Researcher: The target is the chemotaxis protein CheW from Ramlibacter, or possibly one domain of it: MTESDLLATMDDAPPDAADGSAPFTAPARLLEYRRGGFVAFAPHTTMALLEEPPVTPVPGAPYYCVGLIPWQDGHVPLLDLNTLLQACPPSEPAPLGHALVLAWQAAPGAPLEYGAVCARSLVQMIEVSDGQACDLPSDSDLWPWIAIACFEHGGRAVPVVDTARLFAELRR

The starting binder is a nanobody: QVQLQESGGGLVQPGGSLRLSCAASGTIVAEALMGWYRQAPGKERELVASINSGGFTRYAESVEGRFTISRDNVKNTLYLQMNSLKPEDTAMYYCRDLIENSWGQGTQVTVSS

Where do they meet?

Modeller: On the target, the site combines helical residues, including P144, W145 and L170, with loop residues Y63, Y64, A87, D141, L142 and R172. The binder's CDR1 and CDR2 meet W145, its CDR3 lies against the loops, and its Y37, L47 and R96 contact D141. Numbering is sequential along each chain, with no antibody scheme. All structures and binding effects here are computed predictions, not laboratory measurements.

Researcher: Binder L33, in CDR1, rests against target W145. What does L33N do?

Modeller: It is predicted to diminish binding greatly, and no reliable pose emerges. A polar amide is probably a poor substitute for leucine against the indole ring.

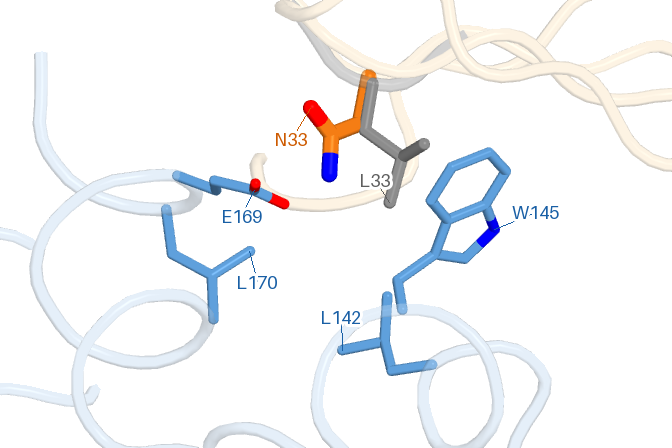
L33N laid onto the parent's pose, with the old side chain gray, the new one orange, and target L142, W145, E169 and L170 blue. Here and below, any dashes link polar atoms that lie close in one sampled model; the discussion ignores those that don't recur across predictions.

Researcher: Binder S50, in CDR2, touches target W145 and hydrogen-bonds to it. How does S50F fare?

Modeller: The variant is expected to be a much weaker binder than the parent, the best design so far. Its placement is uncertain, but a phenyl ring may not fit where serine does.

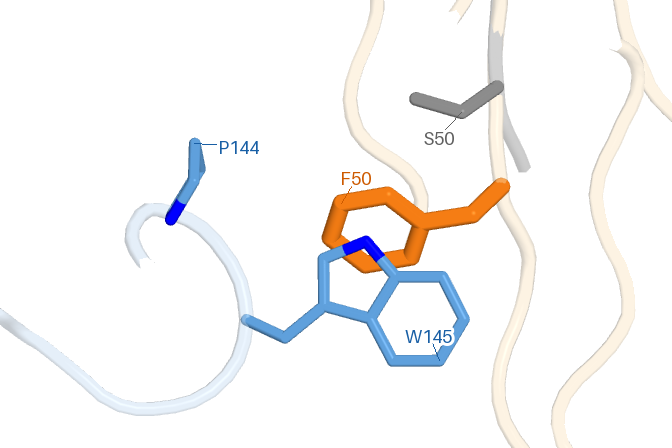
S50F with target P144 and W145.

Researcher: Binder N52, also in CDR2, lies against the same tryptophan. What about N52F?

Modeller: It is predicted to bind far worse. There are no dependable new contacts to read. Aromatic rings can stack, but this position may lack the necessary room or angle.

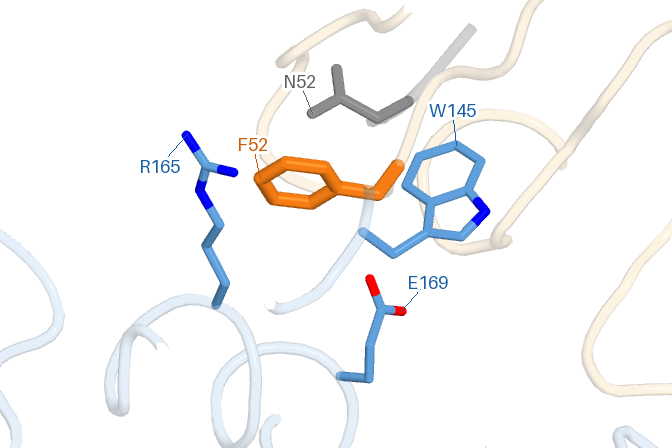
N52F with target W145, R165 and E169.

Researcher: In CDR3, binder N101 touches target A87 and hydrogen-bonds to its backbone. What happens with N101W?

Modeller: This replacement is predicted to diminish binding. The tryptophan contacts target C88 and P89 instead, while binder R96 gains a hydrogen bond to the A87 backbone and loses its salt bridge to target D141. The new packing probably fails to repay the loss of that charge pair.

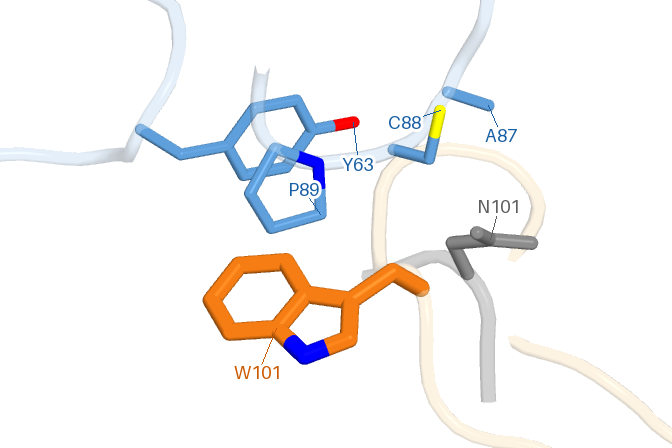
N101W with target Y63, A87, C88 and P89.

Researcher: Binder R58, in CDR2, lies along target P144 and W145. How does R58E compare?

Modeller: It is expected to be a far weaker binder, with no trustworthy docking. Glutamate reverses the charge and shortens the side chain, and either change could matter.

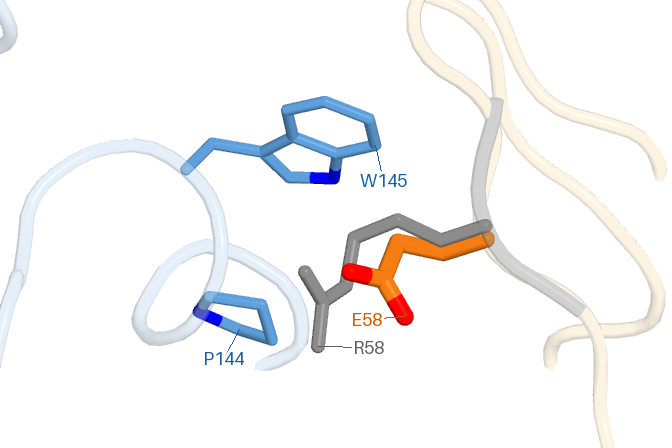
R58E with target P144 and W145.

Researcher: Returning to binder L33 and its contact with target W145, what does L33G give?

Modeller: A design predicted to bind much worse, whose pose is unresolved. Glycine removes the side chain and loosens the backbone, which may leave the target's ring unsupported.

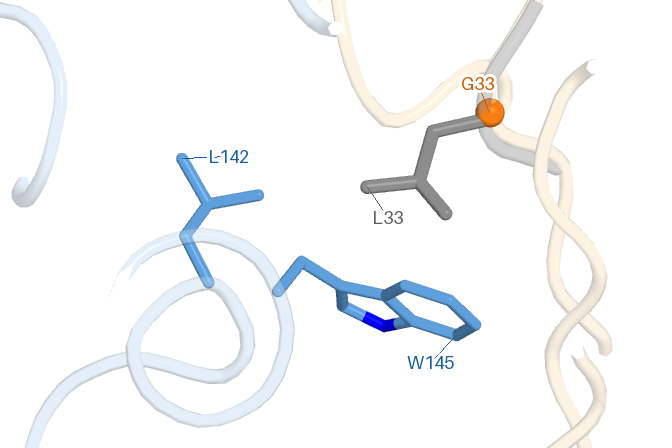
L33G laid onto the parent's pose, with target L142 and W145.

Researcher: And L33M, exchanging that leucine beside target W145 for another hydrophobic residue?

Modeller: It is predicted to diminish binding sharply. No reliable complex results, but the outcome suggests that hydrophobicity alone is insufficient. Leucine's branched shape may fit in a way that flexible, unbranched methionine cannot.

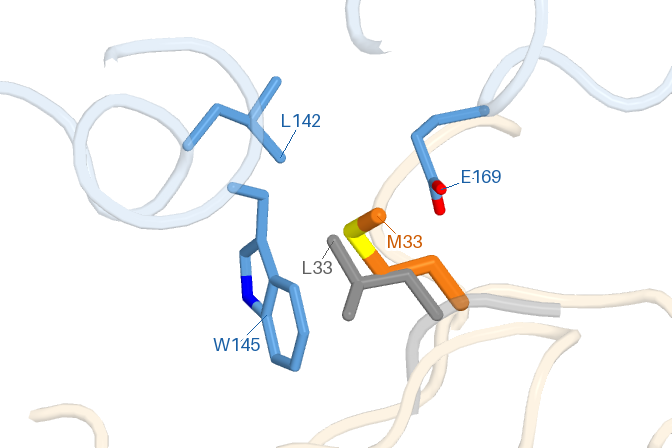
L33M with target L142, W145 and E169.

Researcher: Next door in CDR1, binder A32 only grazes target R172. What is the effect of A32L?

Modeller: The variant is expected to be a weaker binder. Leucine makes just marginal contact with target L170, so the contacts do not explain the decline well.

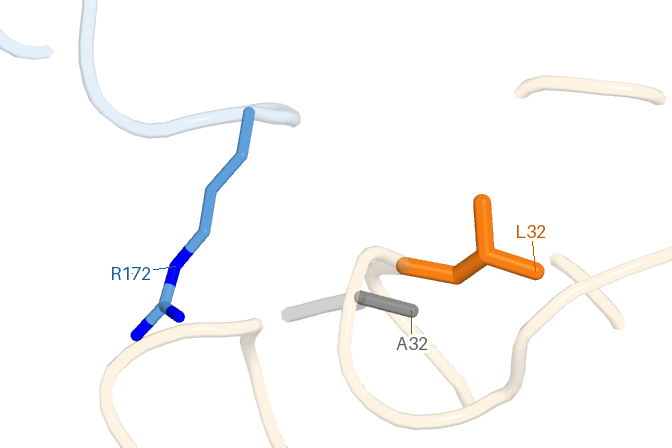
A32L with target R172.

Researcher: What if binder L33, against target W145, takes a positive charge through L33R?

Modeller: That is predicted to bind far worse, without a credible pose. Arginine can lie against aromatic rings, but alongside asparagine, glycine and methionine, this trial suggests a need for both leucine's shape and its nonpolar character.

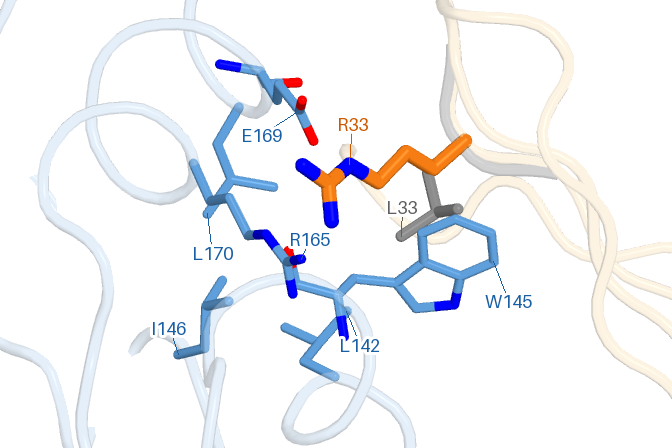
L33R laid onto the parent's pose, with target L142, W145, I146, R165, E169 and L170.

Researcher: Binder F56, in CDR2, makes only glancing contact with target W145. What does F56I do?

Modeller: It is predicted to boost binding, and is carried forward in the new parent. Isoleucine now packs against W145. Although smaller, it branches close to the backbone, which probably puts nonpolar surface where the target's ring can reach it.

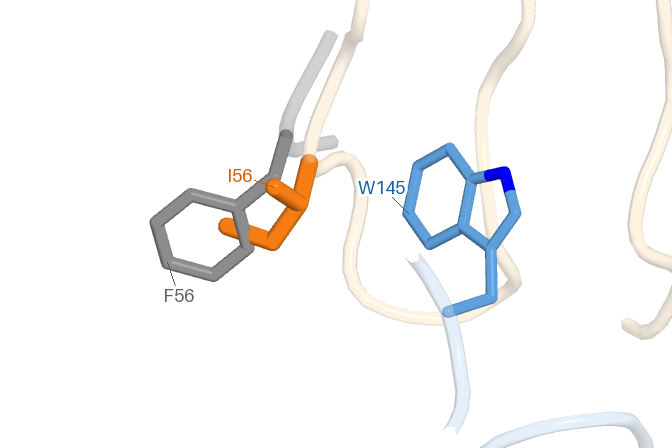
F56I with target W145.

Researcher: In this parent, binder A32 lightly brushes target L170. How does A32K fare?

Modeller: It is expected to be a stronger binder, so the parent now carries both F56I and A32K. The lysine itself scarcely reaches target R172. Elsewhere, binder N52 gains a hydrogen bond to target E169, and binder S53 bonds to E169 through both backbone and side chain. Binder E31 and S53 stop packing against R172, and E31 loses its backbone hydrogen bond there. The benefit therefore looks indirect: lysine may favor an arrangement that brings CDR2 onto E169.

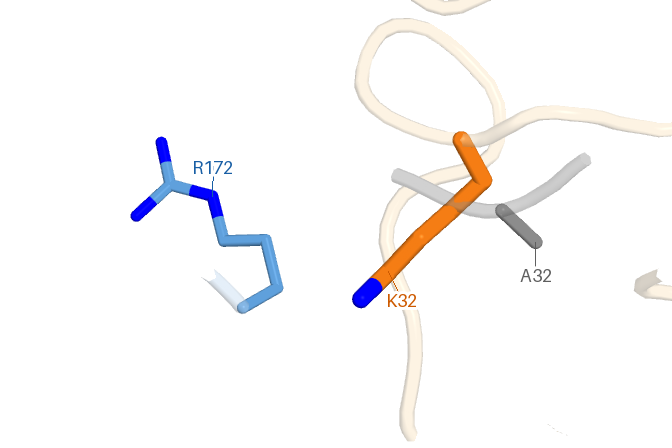
A32K with target R172.

Researcher: Binder E100, in CDR3, sits at the fringe of target Y63 and R172. What comes of E100P?

Modeller: It is predicted to diminish binding greatly. Proline settles against Y63, but binder I99 loses its backbone hydrogen bond to that residue, and binder S53 loses its bonds to target E169. Proline's restricted backbone may reshape CDR3 and shift the binder enough to disturb CDR2.

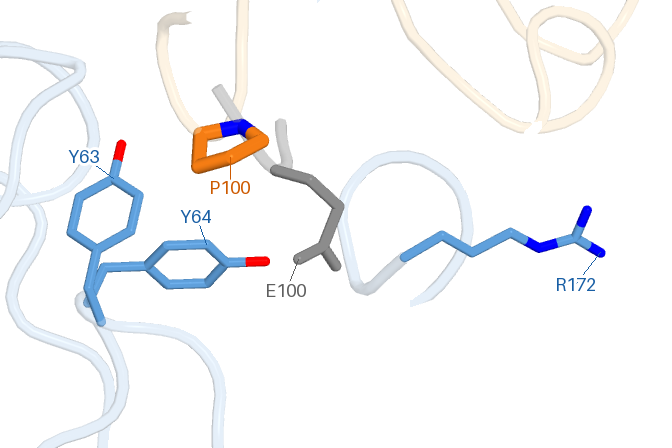
E100P with target Y63, Y64 and R172.

Researcher: Binder K32 has only that faint contact with target R172. What about reversing its charge with K32D?

Modeller: The variant is predicted to bind much worse. Aspartate forms a salt bridge with target R171, binder E31 and L33 make backbone hydrogen bonds with target R172 and L170 respectively, and binder I99 reaches target P62. However, binder N52 and S53 lose their hydrogen bonds to target E169. The acid may draw CDR1 toward the target's terminal arginines at the expense of a more valuable arrangement.

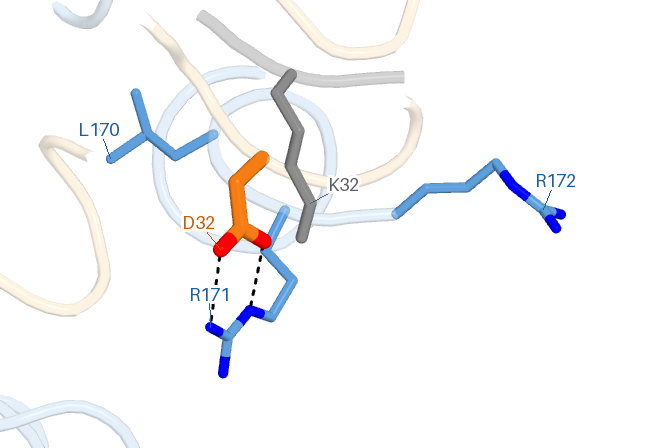
K32D with target L170, R171 and R172.

Researcher: Binder R58 still rests on target P144 and W145. What does R58L do?

Modeller: It yields what is expected to be a far weaker binder, with uncertain placement. Since both an acidic and a nonpolar replacement fare poorly, arginine's reach or its flat, positive tip probably matters beside the tryptophan.

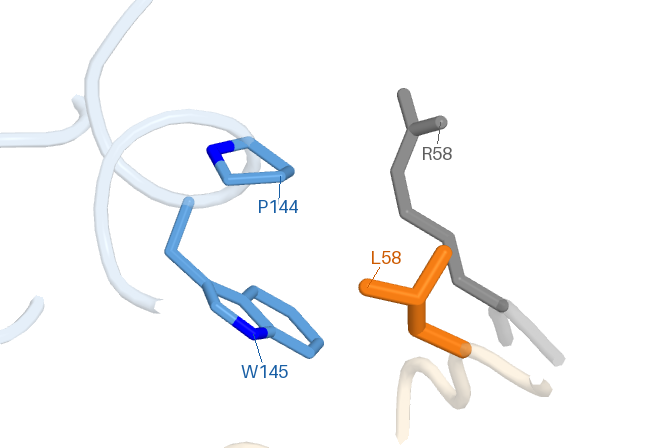
R58L with target P144 and W145.

Researcher: In CDR3, binder L98 sits against target L142. How does L98W compare with the parent?

Modeller: It is predicted to diminish binding severely. No dependable pose is available, though the bulky indole may overcrowd a space suited to leucine.

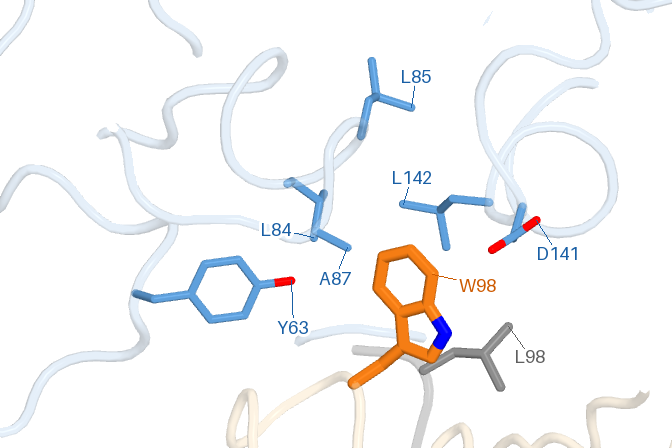
L98W with target Y63, L84, L85, A87, D141 and L142.

Researcher: Binder N52 now touches target W145 and E169, hydrogen-bonding to the latter. What happens with N52W?

Modeller: It is predicted to bind far worse and cannot be placed reliably. Phenylalanine fares similarly in a parent lacking the E169 bond, so excess bulk is a likelier shared cause than loss of that bond alone.

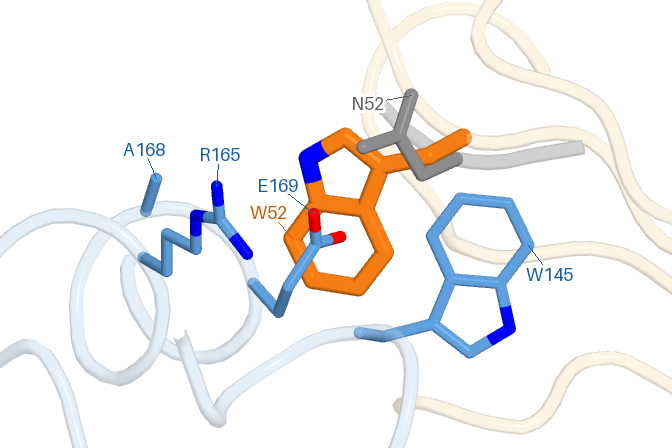
N52W laid onto the parent's pose, with target W145, R165, A168 and E169.

Researcher: Which design comes out best overall?

Modeller: The one carrying F56I and A32K. It is predicted to bind far better than the starting nanobody, and its interface is modelled with confidence. Its sequence is: QVQLQESGGGLVQPGGSLRLSCAASGTIVAEKLMGWYRQAPGKERELVASINSGGITRYAESVEGRFTISRDNVKNTLYLQMNSLKPEDTAMYYCRDLIENSWGQGTQVTVSS

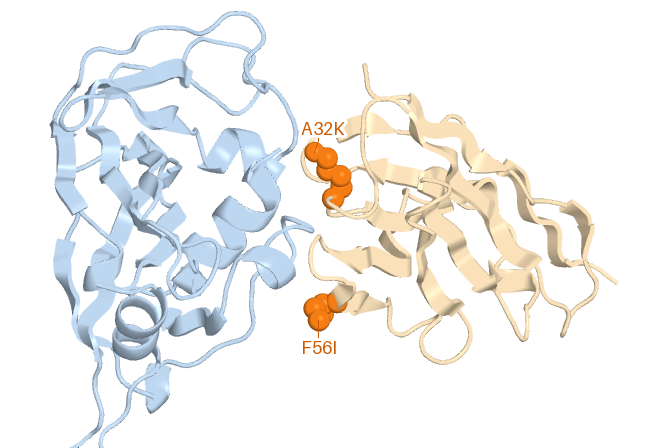
The whole final complex, with the target pale blue, the binder pale orange, and the side chains from A32K and F56I as orange spheres.

Researcher: What does this target want from a binder?

Modeller: The predictions favor a close fit around target W145, supplied by binder L33, S50, N52, I56 and R58. That means leucine at 33, compact side chains at 50 and 52, a branched aliphatic residue at 56, and arginine at 58. They also favor hydrogen bonds from binder N52 and S53 to target E169, which appear with lysine at binder position 32.

Along the target's loops, the favored model meets D141 with a salt bridge from binder R96, a hydrogen bond from framework Y37 and packing from framework L47. Binder L98 and I99 cover target L142 with aliphatic side chains, and I99 also contacts target Y64, L84, E169 and L170 while its backbone bonds to target Y63. Binder N101 offers a small polar partner for the backbone of target A87. The roles of binder Y37, L47, S53, R96 and I99 rest on modelled contacts, since no trial replaces them.

In the binder, the predictions argue against large aromatics at 50, 52, 98 and 101, proline at 100, leucine or aspartate at 32, and giving up L33 or R58. They favor preserving the fit around target W145 and the polar bonds to target D141 and E169 over new contacts that displace them.